Designing a minibinder against 3-deoxy-D-manno-octulosonate 8-phosphate phosphatase

The target was 3-deoxy-D-manno-octulosonate 8-phosphate phosphatase from a candidate division Zixibacteria bacterium.

Target sequence: MKNLTDRLRKIELVIFDVDGVLTDDTIFIGQNGAEFKRFNIADGLGIFIAKKYGLKIAFSSGRQSSATQARAKELGIIDIHQGTADKIDFYNQLKSKYNLDDENIAFVGNDLTDVNVMRQCGLAFTVPVSPSIVLKSADFITKKSGGAGVAREVLDMILDARGIDEEKRLP

Starting binder sequence: MYAVLDGMKRRLFLYDDDGEVLKSMPFEEIEKYVEELKKEGYSEKDEIVILLEVAIQIMDSVPPNQVVYIVVNNSQ

This is the structural model for those sequences.
């Protein structure tokens, strides 16, 4: 088994599932077509810092949501794909776009639609309380639950492995 | 158009579809702004009012560590 730190050092792209990873997997649908999504502020800062140090970040979601699109735009995420469960095609498109190998790509998922990418990528993360097959497909289970800072945790792990500690991550 | 409730700043931001800020205000001023819009002829069928009414309903439940994105799905 490869050392986790050595595998983290190779990561150049992180792909986040949205619902249940960046959010707590709840969908709020109001009257007159309204909906909202609750994101974590620490994830926003985590993404900002990771991009500053050259990490590529993408969002992949089976659900189409303009709330997700707006969040991605605010965070400067240009690689976003929504509205289909076919996450493997987007994964392969990004791999080609950035000329990466599987070992350079981390995926953070939490449900059955994530398993195929999690098994292909170089380092697979999931959150607590994921389905059994998802837990078995992960290389690491985060301490944070979905919506509670998962992206910050994962990105901090990657930056730590590169020797970019908390002092260097000061804004 | 969408709205963002920033739990840390306790401010609402209204954005156009291009991500430009149209308006911002503290949470405690949202209801007053809705009343001003209604005096100008806006109603519960207008996207801006729908966004702001949702914001009023949920703003007290937004903790400091969250940002909440509010959208109207039929506006795309």
């Amino acid at each position: 088994m490869k050392n986790l730190t050595d595998r983290l050092r190779k990561i150049e792209l992180v792909i986040f599932d949205v619902d249940g990873v960046l959010t707590d997997d709840t969908i709020f649908i109001g009257q007159n077509g309204a909906e909202f999504k609750r994101f974590n502020i620490a994830d926003g800062l985590g993404i900002f810092i990771a991009k500053k140090y050259g990490l590529k970040i993408a969002f992949s979601s089976g659900r189409q949501s303009s709330a997700t699109q707006a969040r991605a735009k605010e965070l400067g995420i240009i690689d976003i794909h929504q509205g289909t469960a076919d996450k493997i095609d987007f994964y392969n498109q990004l791999k080609s776009k950035y000329n990466l190998d599987d070992e350079n790509i981390a995926f953070v998922g939490n449900d059955l639609t994530d398993v195929n990418v999690m098994r292909q990528c170089g380092l697979a993360f999931t959150v607590p309380v994921s389905p059994s097959i998802v837990l078995k497909s992960a290389d690491f289970i985060t301490k944070k639950s979905g919506g509670a800072g998962v992206a910050r945790e994962v990105l901090d792990m990657i930056l730590d492995a590169r020797g970019i500690d908390e002092e260097k991550r000061l804004p | 158009m969408y709205a963002v409730l920033d739990g840390m700043k306790r401010r609402l931001f209204l954005y156009d579809d291009d991500g430009e800020v149209l308006k911002s205000m503290p949470f405690e001023e949202i209801e007053k702004y809705v009343e001003e819009l209604k005096k100008e002829g806006y109603s519960e069928k207008d996207e801006i009012v729908i966004l702001l009414e949702v914001a009023i309903q949920i703003m007290d439940s937004v903790p400091p560590n969250q940002v909440v994105y509010i959208v109207v799905n039929n506006s795309q």

All structures and effects on binding described here were computed, not measured.

The first mutant carried p.Pro64Lys and p.Asn65Gln in a binder loop and was expected to leave affinity about unchanged. Position 64 still only grazed target Ile41, and Gln65 kept the backbone hydrogen bond to that residue, a bond many side chains can support. The starting sequence remained the working design.

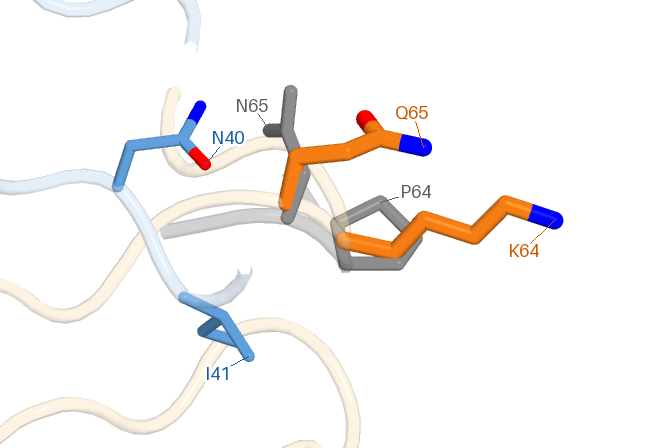
Binder p.Asn65Gln and p.Pro64Lys near target Asn40 and Ile41, with old side chains in gray, new ones in orange and target residues in blue. Each close-up shows one of several predicted models, with close polar atoms joined by dashes; some don't hold up in repeat predictions, and the text doesn't count them.

In the binder's second helix, p.Ile50Leu with p.Val54Pro was computed to be unfavorable. Leu50 rested against target Asn32 as isoleucine had, but Pro54 gave up valine's contact with target Phe36. Proline also tends to disrupt helices, making it the likelier cause.

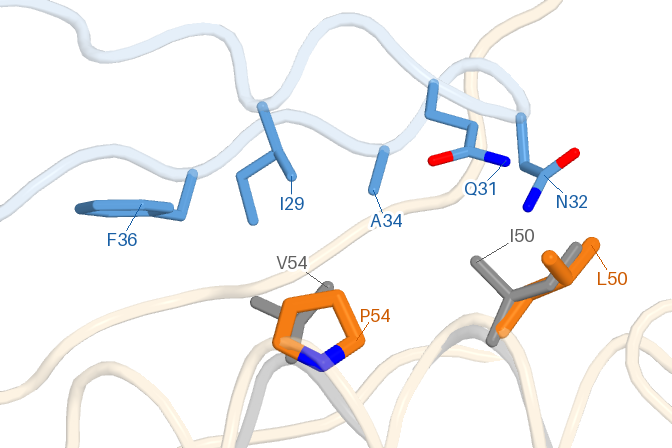
Binder p.Ile50Leu and p.Val54Pro with target Ile29, Asn32, Ala34 and Phe36.

Combining p.Met8Phe, p.Ile58Ala and p.Pro64Ser was expected to reduce affinity sharply. Binder loop residue Met8 had nestled against target Ile41, which Phe8 and Ser64 only brushed. In the second helix, Ala58 scarcely reached target Phe36, isoleucine's former partner. Either loss of hydrophobic contact could have mattered.

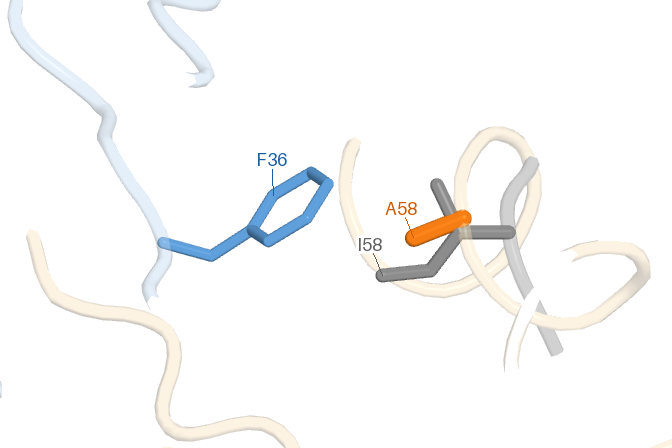
Binder p.Ile58Ala beside target Phe36.

The pair p.Pro64Thr and p.Tyr69Asn was computed to be strongly unfavorable. Tyr69, on the binder's fourth strand, had lain against target Phe39, Ala67, Ala70 and Arg71. Asparagine kept the hydrogen bonds to target Lys37 and Glu74 but lost touch with the alanines. With position 64 still peripheral, this suggested that the ring's bulk was valuable.

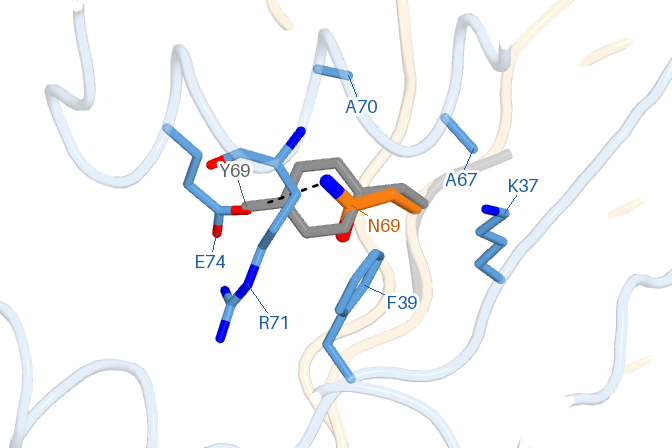
Binder p.Tyr69Asn among target Lys37, Phe39, Ala67, Ala70, Arg71 and Glu74.

Next came p.Ile70Leu with p.Asn73Lys, which was expected to reduce affinity. Leu70 preserved the fourth strand's contact with target Phe36. In the following loop, Lys73 kept the backbone bond to target Gly33 and still touched target Glu35, but formed neither asparagine's hydrogen bond nor a salt bridge there. The two effects could not be separated.

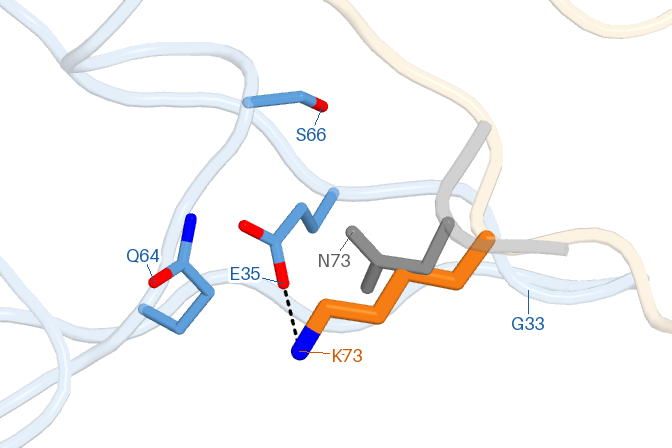
Binder p.Asn73Lys with target Gly33, Glu35, Gln64 and Ser66.

For p.Asn65Leu with p.Val72Tyr, the computed effect was unfavorable. Leu65 retained the backbone bond to target Ile41. On the fourth strand, the larger Tyr72 reached target Asn32, while neighboring binder Asn73 lost its hydrogen bond to target Glu35. The added bulk may have disturbed the local fit.

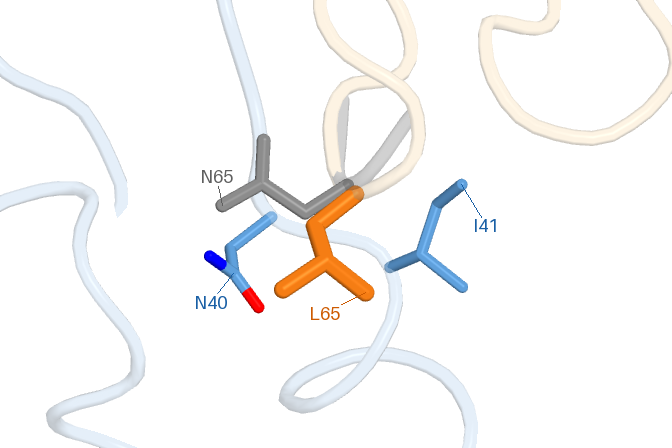
Binder p.Asn65Leu beside target Asn40 and Ile41.

A mutant with p.Val71Glu and p.Asn73Ser was expected to reduce affinity greatly. Val71, on the fourth strand, had fitted against target Glu35, Ser66 and Ala67. Glutamate added hydrogen bonds to target Ser65, Ser66 and Ala67, but brought its charge close to Glu35. Binder Ser73 lost contact with Glu35 and bonded to target Gly33. Confining a carboxylate in valine's place may have cost more than the new bonds returned.

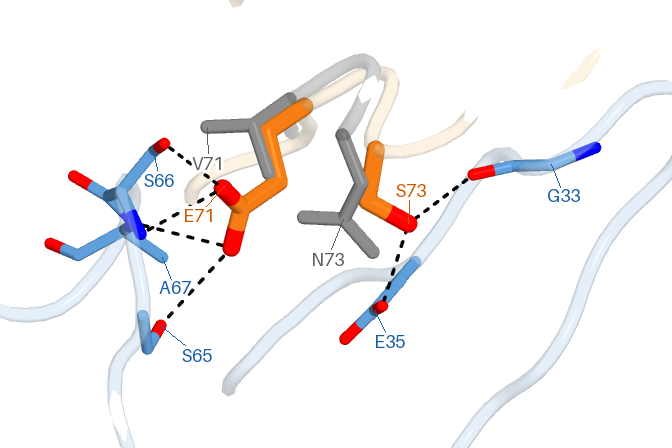
Binder p.Val71Glu and p.Asn73Ser with target Gly33, Glu35, Ser65, Ser66 and Ala67.

Together, p.Met8Val, p.Val67Arg and p.Val71Thr were computed to be highly unfavorable. Val8 still met target Ile41. On the fourth strand, Arg67 gained a salt bridge to target Glu74, but lost valine's packing against target Phe39 and approached the positive target Arg71. Thr71 no longer leaned on target Glu35. These strand positions seemed better suited to nonpolar side chains.

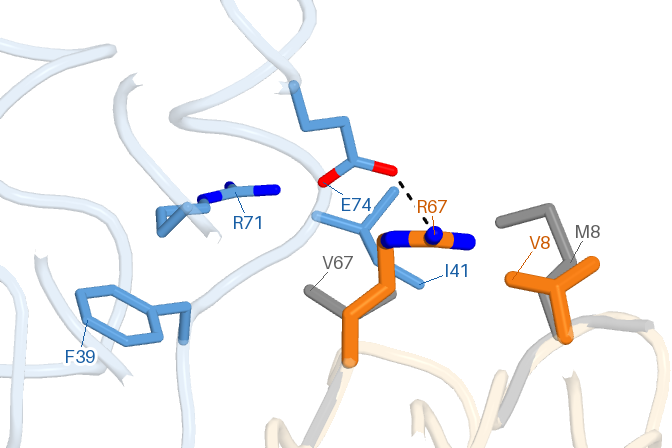
Binder p.Val67Arg and p.Met8Val with target Phe39, Ile41, Arg71 and Glu74.

The combination of p.Lys45Asp, p.Ser61Thr and p.Asn73Asp was expected to enhance affinity and became the working design. Ser61, in the second helix, had lacked a stable partner, whereas Thr61 hydrogen-bonded to target Arg38 through both backbone and side chain. Binder Gln66 also gained a bond to Arg38. Loop residue Asp45 made no lasting contact, and Asp73 kept the backbone bond to target Gly33 while trading its hydrogen bond with target Glu35 for an encounter of like charges. The bonds around Arg38 were a plausible source of the gain, though no mutation was tested alone.

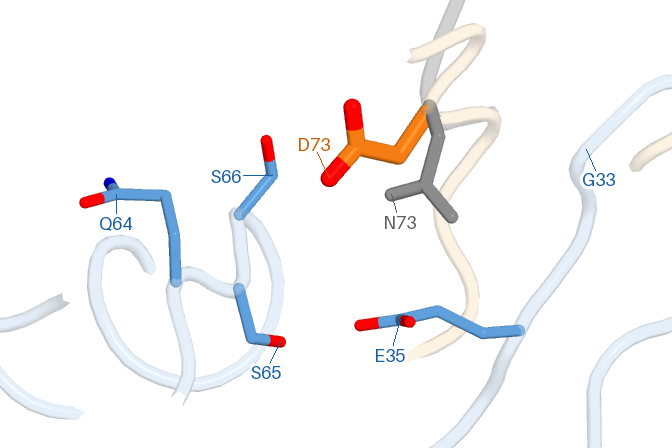
Binder p.Asn73Asp with target Gly33, Glu35 and Ser66.

Adding p.Asn65Asp and p.Asp73Thr to this design was computed to be unfavorable. Asp65 gained hydrogen bonds to target Asn40, and Thr73 removed the like charge beside target Glu35. However, binder Thr61 and Gln66 lost their bonds to target Arg38, which may have outweighed these local changes.

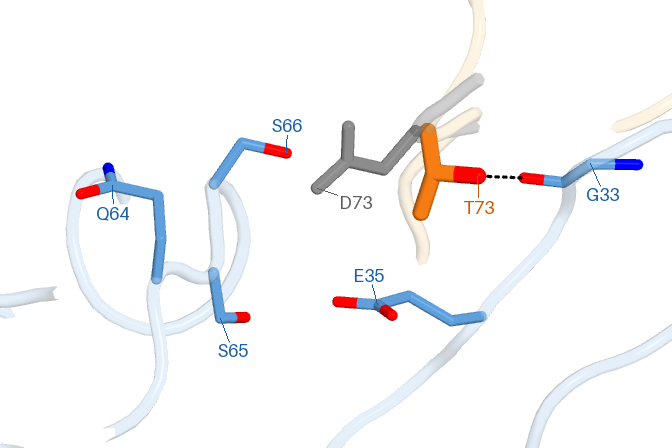
Binder p.Asp73Thr with target Gly33, Glu35 and Ser66.

With p.Val68Lys and p.Asn74Met, a large reduction in affinity was expected. Val68, on the fourth strand, had sat against target Phe36 and Arg38, while loop residue Asn74 only skimmed the target. The mutant could not be placed reliably, so its contacts were unknown. Lysine would plausibly suit neither the aromatic ring nor the positive arginine.

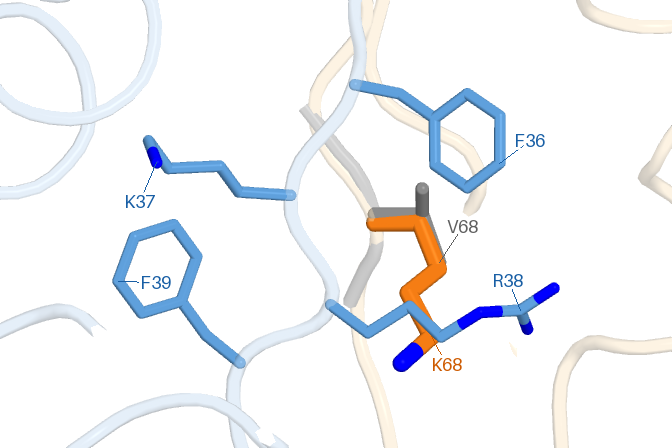
Binder p.Val68Lys, overlaid on the earlier design's pose, with target Phe36, Lys37, Arg38 and Phe39.

The mutations p.Glu44Thr and p.Val54Phe were computed to be very unfavorable. Loop position 44 stayed at the fringe of target Asn32. Phe54 extended beyond valine's partner, target Phe36, to Gly30, Ala34 and Glu35, but binder Thr61 and Gln66 lost their bonds to target Arg38. The large ring may have nudged the helix out of position.

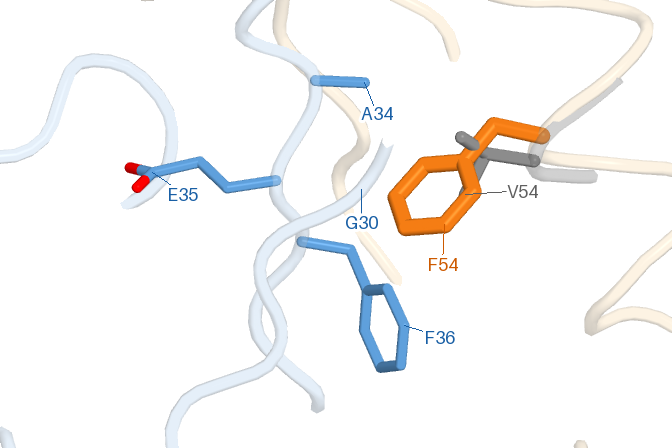
Binder p.Val54Phe with target Gly30, Ala34, Glu35 and Phe36.

Introducing p.Tyr15Lys and p.Pro63Lys was computed to be favorable, and both joined the working design. On the second strand, Lys15 formed a salt bridge with target Glu74, where tyrosine had made no lasting contact. Binder Tyr2 gained a hydrogen bond to Glu74, and Tyr69 settled against it. Elsewhere, binder Val54 moved from target Phe36 to Ile29, and target Arg38 lost its bonds to binder Gln66 and the Thr61 backbone. Loop residue Lys63 found no steady partner, so the contacts around Glu74 seemed the likelier explanation.

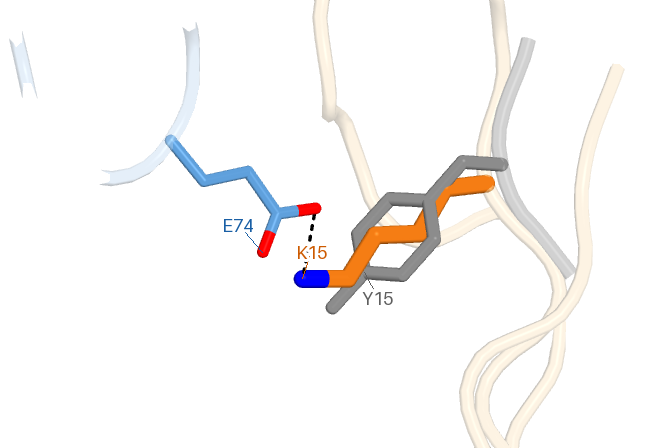
Binder p.Tyr15Lys beside target Glu74.

The next mutant, p.Asp18Thr with p.Gln66Asn, was computed to be roughly neutral and was not kept. Thr18 gave up a loop salt bridge to target Lys73, while Asn66 on the fourth strand lay against target Arg38 as glutamine had. That salt bridge may therefore have contributed little.

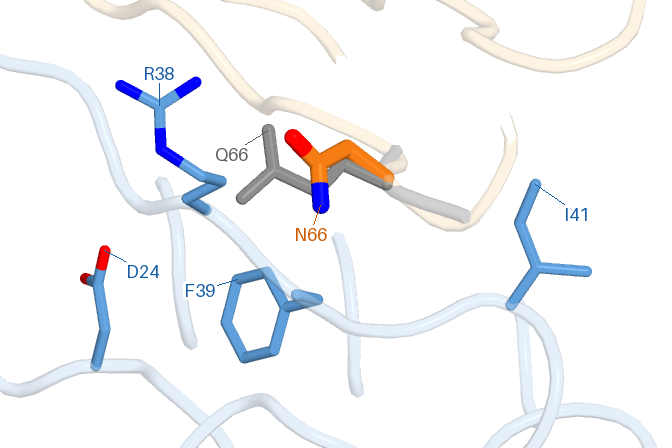
Binder p.Gln66Asn with target Asp24, Arg38, Phe39 and Ile41.

Pairing p.Leu12Asn with p.Gln66Asp was expected to enhance affinity, and both were carried forward. Asp66 stayed against target Arg38 and added a salt bridge, while binder Thr61 regained its backbone bond to that arginine. Binder Val67 lost its packing against target Phe39. Position 12, on the second strand, had no stable target contact before or after, pointing to the charge pairing as the probable benefit.

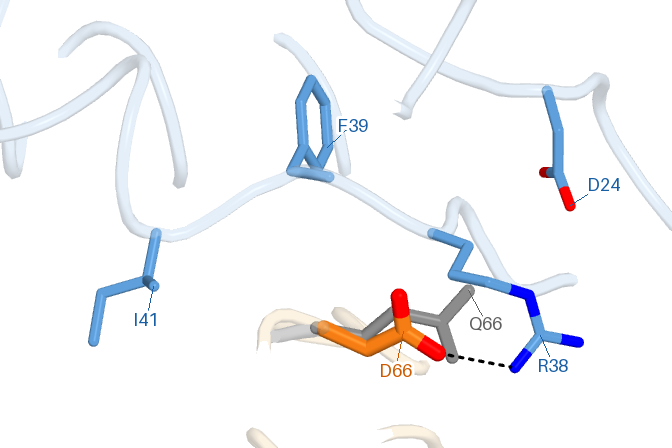
Binder p.Gln66Asp with target Asp24, Arg38, Phe39 and Ile41.

A mutant bearing p.Asp66Asn and p.Tyr69Phe was expected to reduce affinity markedly. It removed the charge that paired with target Arg38 and the hydroxyl that bonded to target Glu74. The binder shifted: Phe69 now lay against target Phe36 and Arg38, and binder Val68 took over the backbone bond to target Phe39. Binder Asp18 and Thr61 also lost their polar contacts. The charge, the hydroxyl or both may have held the strand in register.

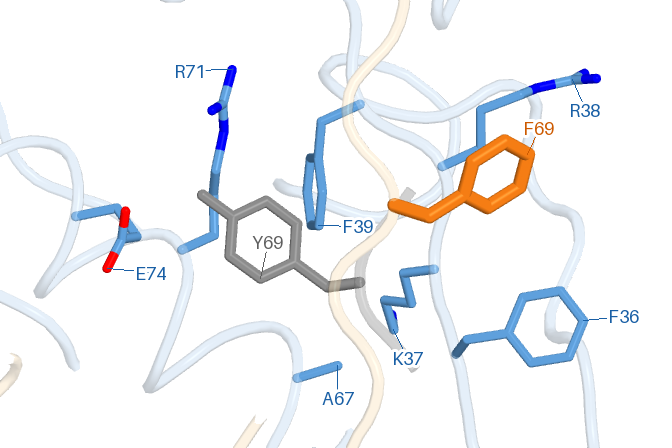
Binder p.Tyr69Phe with target Phe36, Arg38, Phe39 and Glu74.

The best design overall carried p.Leu12Asn, p.Tyr15Lys, p.Lys45Asp, p.Ser61Thr, p.Pro63Lys, p.Gln66Asp and p.Asn73Asp. It was expected to bind far better than the starting design, and its interface was predicted with confidence.

Final binder sequence: MYAVLDGMKRRNFLKDDDGEVLKSMPFEEIEKYVEELKKEGYSEDDEIVILLEVAIQIMDTVKPNDVVYIVVDNSQ

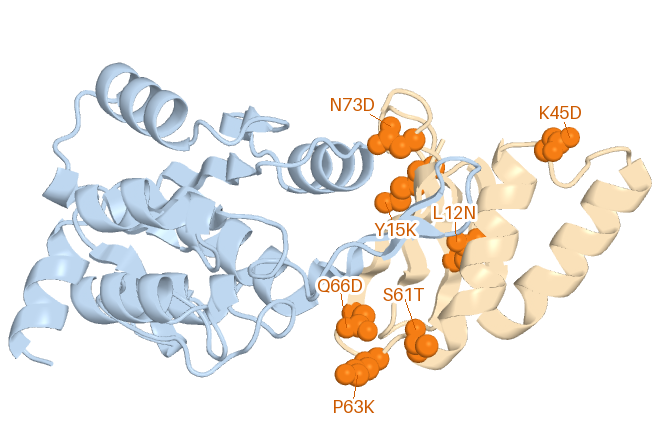
The final complex, with the target in pale blue, the binder in pale orange and side chains that differ from the start as orange spheres.

The predictions favored a binder that paired its backbone along the target's strand, with binder positions 65, 67, 69, 71 and 73 bonded to target Ile41, Phe39, Lys37, Glu35 and Gly33, respectively. On the binder, they favored tyrosine at 69, compact nonpolar residues at 54, 67, 68 and 71, and isoleucine at 58 and 70 against target Phe36. Around that core, they favored binder Thr61 and Asp66 for target Arg38, and binder Lys15 and Tyr2 for target Glu74. Binder Asp73 was accommodated despite nearby target Glu35, and ended up hydrogen-bonded to target Ser66.

Although mutations always came in groups, the predictions argued against charges at binder positions 67, 68 and 71, proline or a bulky ring at 54, and smaller side chains at 58 or 69. Extra contacts were no guarantee of higher predicted affinity, especially when they came with charge in the nonpolar core.